# Side-chain preferences of a minibinder against a Jeotgalicoccus Aha1-family protein

A glutamate stood out in the binding site, placing a negative charge on a loop directly after a hydrophobic run of tryptophan, phenylalanine and proline. It belonged to the target, an Activator of Hsp90 ATPase 1 family protein from Jeotgalicoccus, against which a helical minibinder of 93 residues was varied. All structures and binding effects described here were inferred by computation, and none was observed experimentally.

Target sequence: MQVSYHTDHDSAYQKLITDVAARPDDIFPLLGTTLGVQQWFPELSVRGGDVITFGHGTQDEEDCEIFKYENPKVLHFEWYGGEIEFLLEENEDSSKIMLNQRLPLDTEYLSQDFGGWQHHFKSIKSIAEGGKALEMDMDEFEHTKKDIEANLDK

Starting binder sequence: SFQERVRELAKKAAESAGDLSEEEREEAFKDAKSKILLRLFSIYMRNPDAFKDGISDEELIKIVERTIEDVKRKDNDKNVIKVLEKVRDSLKQ

Here is the predicted structure of the unmutated complex.
């Protein structure tokens, strides 16, 4: 997994890139369907190409608008004042997957959210290649969070 | 850590499922544990303060109940549901 960061006056950004030994048509259902997304992010549900919901049926329920739903190439949606964009590019019998994330600089727990999406991105690769979602190692997660914080302060 | 607590709860719940084979208990233990932890992590990544004093029995019951409903809706794996229900019931003691 390749990771890069940048900031502007308003927001922080991360970009994640990996190769996946599966075709885009086999990967996109993991992103764009409720059954698929809940294999790596149980709190999310997907309603058509319009809305991704966090915590459906709970008091913490939050709807996130889908900006673009182009199966099997693009899933782009609002995320807590920022955005998540998945881009899938076919390369023979494999794919290059990119995740672009933006969050406002004043986002509470910004580095933790970035670190969570890095973990989810690795789980997506594992599942798409015939594996399972990765269990979180909390010590590794705290280390990743500190690395993100250090990179964003530059 | 909530990870160790969830592992111990799921292990004890699976060991008490006497009507399952040992292989079925081991598979259901691993799956129930992983499903609970994945949901807890999804919440923790959004709000680490939710668990700053550890996770309460009440909070964990809510997570386990939601996990049961998810498994029933998706594949209705009866072995996993049995272990999850035993985790829930042990927390309500």
């Amino acid at each position: 997994m390749q990771v890069s960061y940048h900031t502007d006056h308003d927001s922080a950004y991360q970009k994640l890139i990996t190769d996946v030994a599966a075709r885009p048509d086999d990967i996109f259902p993991l992103l764009g369907t409720t059954l698929g997304v809940q294999q790596w992010f149980p709190e999310l549900s997907v309603r058509g190409g319009d809305v991704i919901t966090f915590g459906h049926g709970t008091q913490d329920e939050e709807d996130c608008e889908i900006f673009k739903y182009e199966n099997p190439k693009v899933l782009h949606f609002e995320w807590y004042g920022g955005e998540i964009e998945f881009l899938l590019e076919e390369n023979e019998d494999s794919s290059k997957i990119m995740l672009n994330q933006r969050l406002p600089l004043d986002t509470e727990y910004l580095s933790q959210d970035f670190g969570g999406w890095q973990h989810h991105f690795k789980s997506i690769k594992s599942i798409a290649e015939g594996g399972k979602a990765l269990e979180m190692d909390m010590d590794e997660f705290e280390h990743t969070k500190k690395d993100i914080e250090a990179n964003l302060d530059k | 850590s909530f990870q160790e607590r969830v592992r111990e709860l799921a292990k004890k719940a699976a060991e008490s499922a006497g009507d399952l084979s040992e292989e079925e208990r081991e598979e259901a233990f691993k799956d129930a544990k992983s499903k609970i932890l994945l949901r807890l992590f999804s919440i923790y990544m959004r709000n680490p303060d939710a668990f700053k004093d550890g996770i309460s029995d009440e909070e964990l019951i809510k997570i386990v109940e939601r996990t049961i409903e998810d498994v029933k809706r998706k594949d209705n794996d009866k072995n996993v549901i049995k272990v999850l229900e035993k985790v829930r019931d042990s927390l309500k003691q």

In the starting model this glutamate, E43, formed salt bridges with binder R39 and R66. The binder's second helix supplied most of the interface, with the first, third and fourth helices contributing around it. Each trial was made on, and compared with, the working design, meaning the best design up to that point.

## The third helix and the patch around target M138

The model suggested that D49→N, the first trial, left affinity about where it was. The binder's aspartate had donated no obvious charge advantage, since it lay near target E108 while hydrogen bonding to target Y109. Asparagine kept the bond and removed the like-charge pairing, so that repulsion probably cost little. The replacement was not kept.

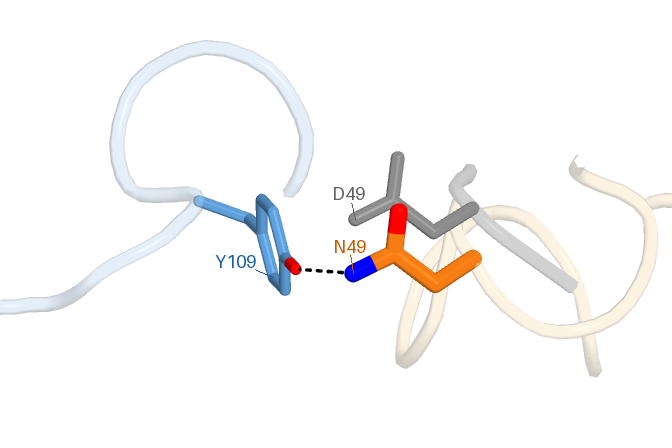
D49→N beside target Y109, with the old side chain in gray, the new one in orange and the target in blue. The close-ups each come from a single predicted structure, whose polar contacts are dashed; only those that persist from model to model count as bonds in the text.

Carrying Q3→R + Y44→I, the binder was predicted to attach less firmly. Binder Q3 had rested against target M138 and bonded to the backbone of M136 and M138; arginine kept the M136 bond and added a salt bridge with target E135. Binder Y44 had covered target M138 and F141 and bonded to E142, whereas isoleucine retained only the backbone bond to target Q112. Binder F2 and F41 also lost contacts. Uncovering the hydrophobic patch was a plausible cause, although neither replacement was isolated, and both were discarded.

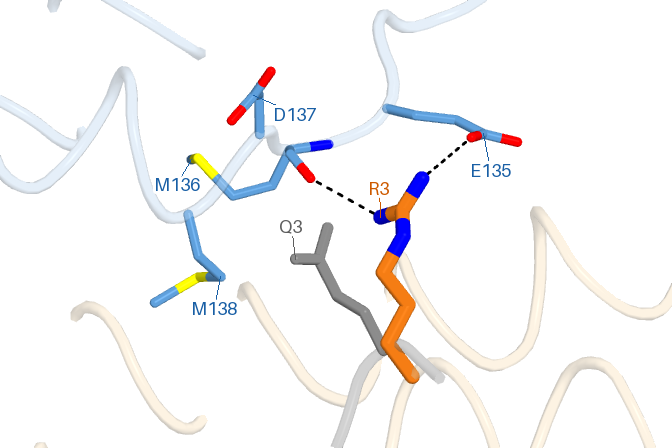
Q3→R with target E135, M136, D137 and M138.

## The loop after the second helix and the rim at target Q38

The computed change in binding for N47→H was an increase. In this binder loop, asparagine had only grazed target Y109, while histidine lay against target F54 and D60. Its flat, polar ring may have suited a surface that was partly aromatic and partly acidic. Binder D49 also settled against target Y109, and binder R66 bonded to the backbone of target H56. H47 entered the working design.

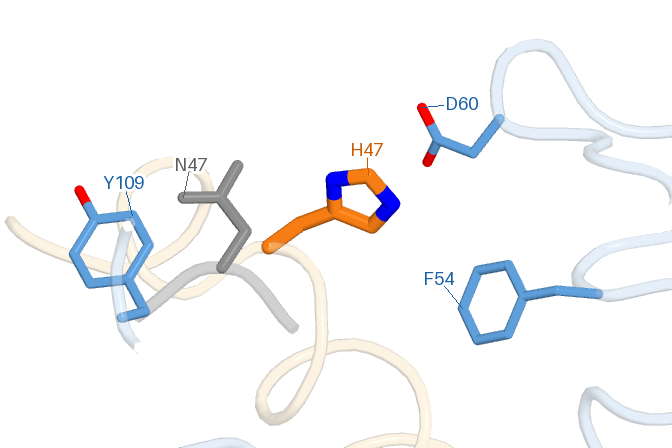
N47→H among target F54, D60 and Y109.

Introducing D70→I into the fourth helix decreased the binder's predicted affinity. Isoleucine made fuller contact with target Q38 than aspartate had, and binder K74 reached target Q39. Farther away, however, binder Y44 lost its bond to target E142 and binder D49 its packing against target Y109. These mixed changes did not clearly explain the result, and D70 stayed.

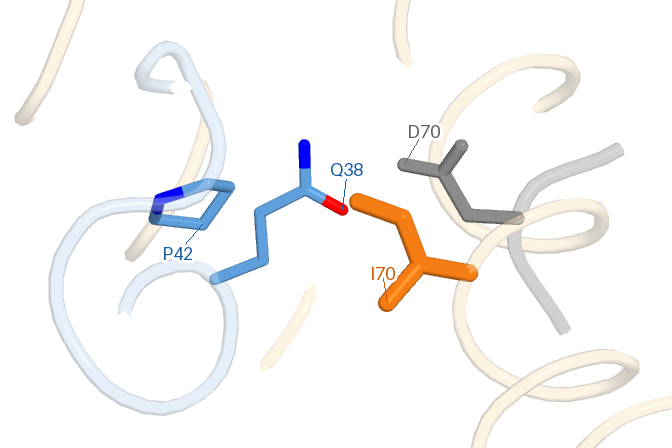
D70→I near target Q38 and P42.

With A50→K + D70→T installed, the design was expected to be a superior binder. Alanine in the third helix had made no lasting contact, whereas lysine formed a salt bridge with target D60. Threonine only brushed target Q38, as aspartate had, and binder K74 gained contact with target Q39. The new charge pair was the most visible explanation, but its share could not be separated from that of T70. Both replacements were carried forward.

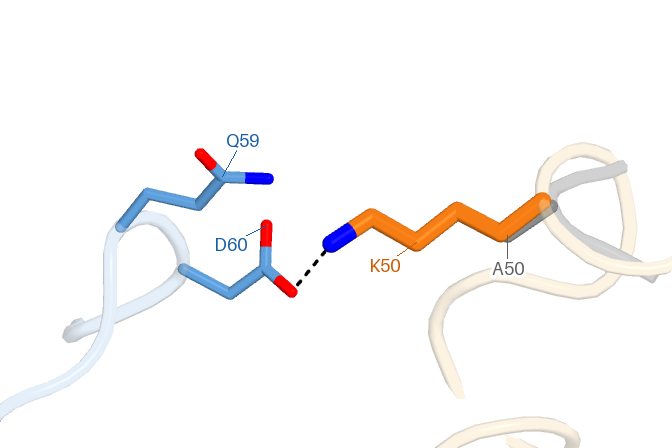
A50→K with target Q59 and D60.

## The start of the third helix and the surroundings of target E43

According to the model, P48→M left affinity lower than before. The binder's proline had sat against target Y109 and Q112, while methionine, in an altered pose, reached target M138 and F141. Binder S42 and R46 gained contacts, but binder Q3 and Y44 lost hydrogen bonds to target M138 and Q112, respectively, and binder L38 left target W40. The rigid proline may have helped to set the geometry at the start of the third helix, and it was retained.

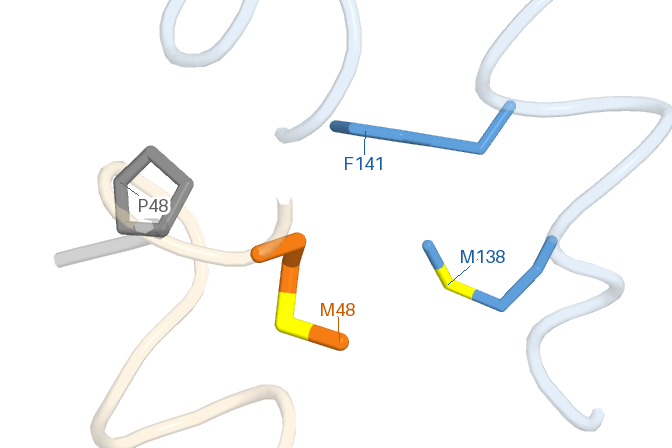
P48→M near target M138 and F141, with the old binder laid onto the new pose.

Carrying R66→I, the binder was expected to hold the target less firmly. Arginine had reached from the fourth helix to form a salt bridge with target E43. The shorter, uncharged isoleucine found no stable partner, and binder K74 lost contact with target Q39. This suggested that the position needed a long, positive side chain, and R66 remained.

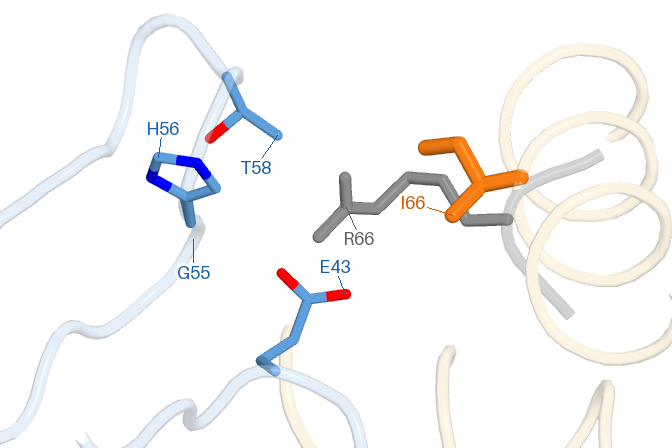
R66→I facing target E43, G55, H56 and T58.

The predicted change in binding for K33→R + I43→V was essentially none. Binder R33 preserved the salt bridge with target E135, and binder V43 still leaned against target E43. Elsewhere, binder L38 gained contact with target A133, while binder Q3 lost its bond to the backbone of target M138. Both conservative replacements apparently did the work of the originals, and neither was adopted.

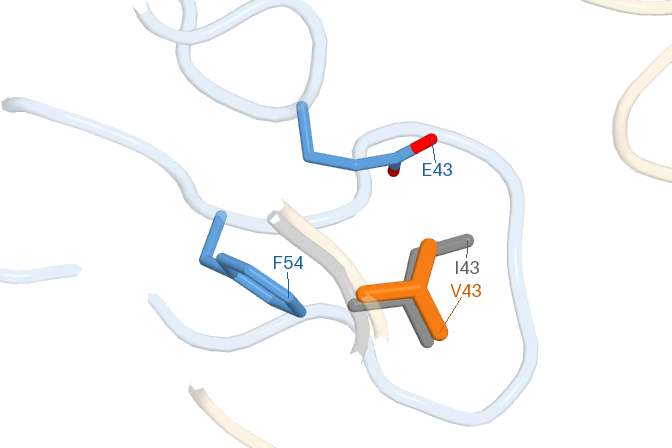
I43→V beside target E43 and F54.

## The target helices bearing Q38 and Q112

Introducing I36→L + K74→L increased the binder's modelled affinity. Binder position 36 made no persistent target contact with either side chain. In the working design K74 had touched only target Q39, whereas leucine lay across target L35, Q38 and Q39, a surface where a leucine and the methylene groups of glutamines could accept a nonpolar partner. Binder D31 gained a salt bridge with target K132, although binder F41 and Y44 drew away from target H119 and F141, respectively. Better packing at position 74 was a reasonable inference, but an effect of L36 within the binder could not be excluded. Both joined the working design.

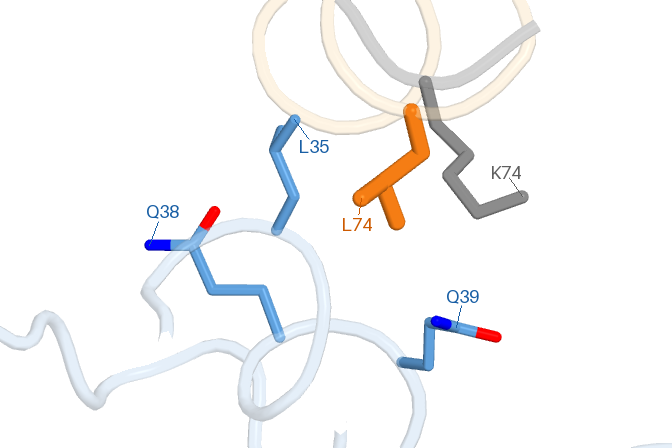
K74→L against target L35, Q38 and Q39.

With Y44→L + P48→E installed, the design was predicted to be an inferior binder. Leucine kept the backbone hydrogen bond to target Q112 but lost the tyrosine's packing against target Q112 and M138. Glutamate touched target Y109 and Q112 as proline had, without proline's backbone constraint. As with isoleucine earlier, an aliphatic residue failed to reproduce the contacts of the binder's Y44 ring, though either replacement could have caused the decline. The pair was set aside.

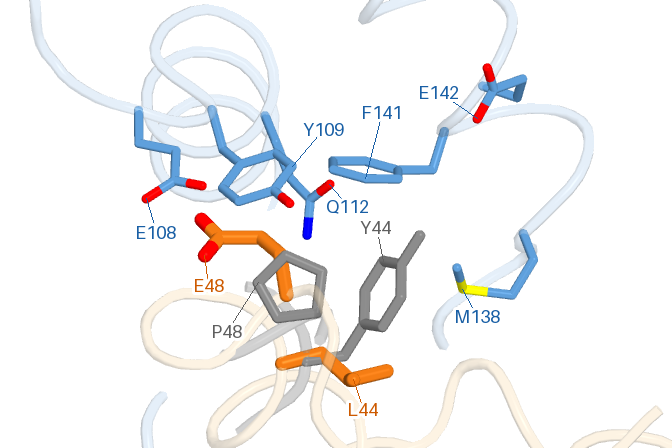
Y44→L + P48→E with target E108, Y109, Q112, M138, F141 and E142.

## The charged edge at target K132 and E135

The model suggested that D31→A left affinity much as it had been. Alanine removed the binder's recently formed salt bridge with target K132 and made no contact in its place. That bridge was therefore unlikely to explain the gain from I36→L + K74→L. The working design kept D31.

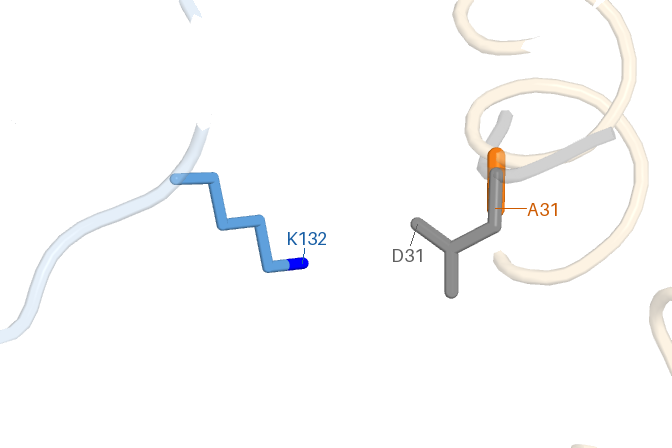
D31→A opposite target K132.

Carrying K33→E, the binder was predicted to attach with about equal firmness. The charge reversal abolished the salt bridge with target E135, and binder S34 lost its hydrogen bond to the same residue. Polar pairs at the edge of an interface often contribute little because water competes for them, which would fit the tolerance of both arginine and glutamate here. K33 stayed.

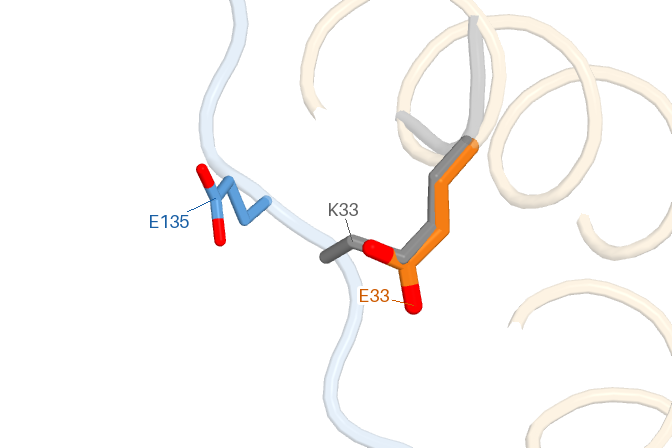
K33→E opposite target E135.

## Around the target E43 loop and along the second helix

The computed change in binding for P48→F + R66→K was a decrease. Phenylalanine kept the proline's target partners, Y109 and Q112. Lysine, although still positive, lost the salt bridge with target E43 and merely skimmed target H56 and T58. Binder F41, R46 and R73 gained contacts, while binder Y44 lost its packing against target Q112. The result fitted a need for proline's rigidity, arginine's reach or both, and neither replacement was kept.

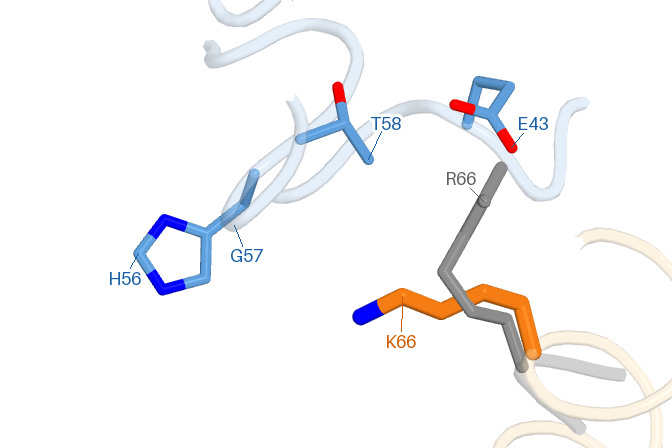
R66→K with target E43, H56, G57 and T58.

Introducing L37→K + S42→D greatly decreased predicted affinity. Binder L37 had lain against target E135, whereas lysine scarcely reached E135 or M136. Aspartate kept the serine's contacts with target F41 and E43 and added hydrogen bonds to target H120 and the E43 backbone. Meanwhile, binder K33 and S34 lost their links to target E135, and binder Q3 its bond to target M138. Placing a carboxylate in the middle of the interface, beside the target's glutamate, may have cost more than the new bonds returned, but the loss of L37 could also have contributed. Both replacements were rejected.

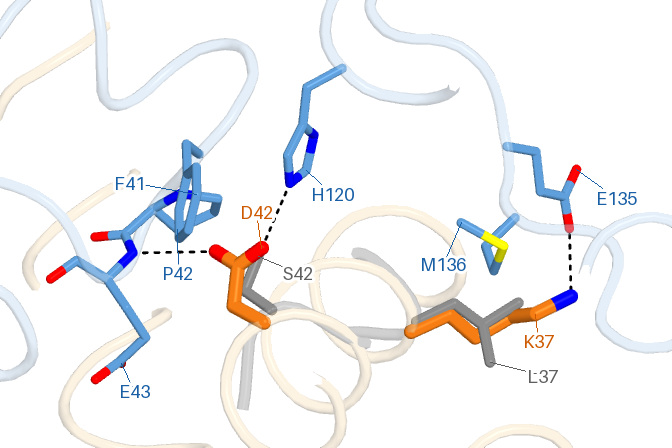
L37→K + S42→D among target F41, P42, E43, H120, E135 and M136.

With E27→D installed, the design was expected to be a roughly equivalent binder. Neither acidic side chain, early in the binder's second helix, engaged the target consistently, so shortening it presumably mattered little. E27 was retained.

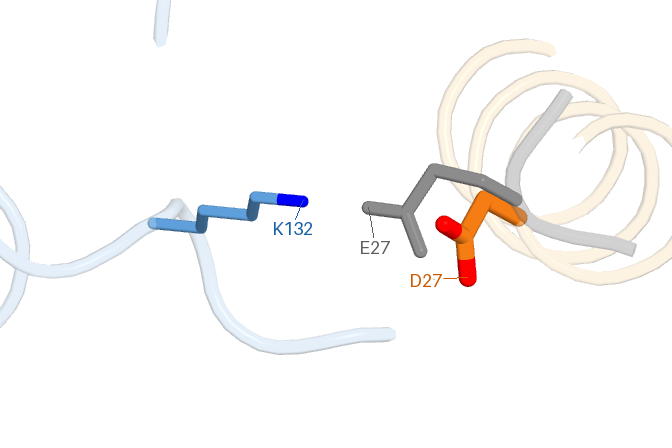
E27→D shown with target K132.

## The interface as a whole

The best design carried I36→L + N47→H + A50→K + D70→T + K74→L. It was predicted to bind far better than the starting design, and its interface was modelled with confidence.

Final binder sequence: SFQERVRELAKKAAESAGDLSEEEREEAFKDAKSKLLLRLFSIYMRHPDKFKDGISDEELIKIVERTIETVKRLDNDKNVIKVLEKVRDSLKQ

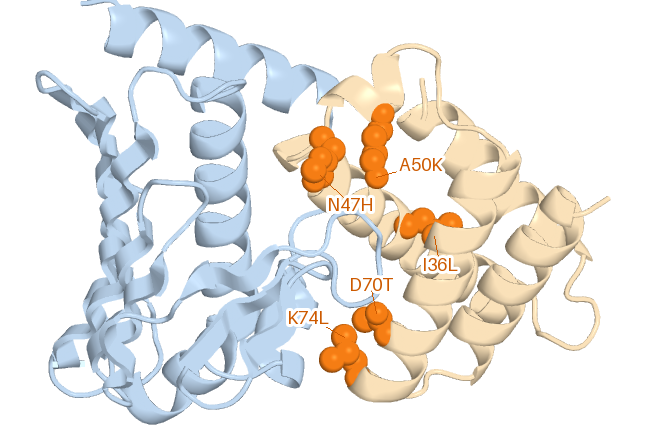
The final complex, with the target in pale blue, the binder in pale orange and the side chains that differ from the start as orange spheres.

The predictions favored a binder built around its second helix. There, binder F41 and M45 covered the surface around target G116 and H120, binder R46 lay among target F54, W79 and Y80 while pairing with D113, and binder R39 paired with target E43. These positions were never varied, so their importance was inferred from contacts alone. Single replacements supported histidine at binder position 47 against target F54 and D60, proline at 48, and arginine at 66 reaching target E43. Paired replacements pointed less directly to lysine at 50 near target D60, leucine at 74 beside target L35, and the retention of binder Q3 and an aromatic Y44 around target M138.

The predictions disfavored isoleucine at binder position 70 and, most strongly, the combination of lysine at 37 with aspartate at 42, where leucine and a small neutral residue had fared better. They were largely indifferent to the charge changes tried at peripheral binder positions 31, 33 and 49.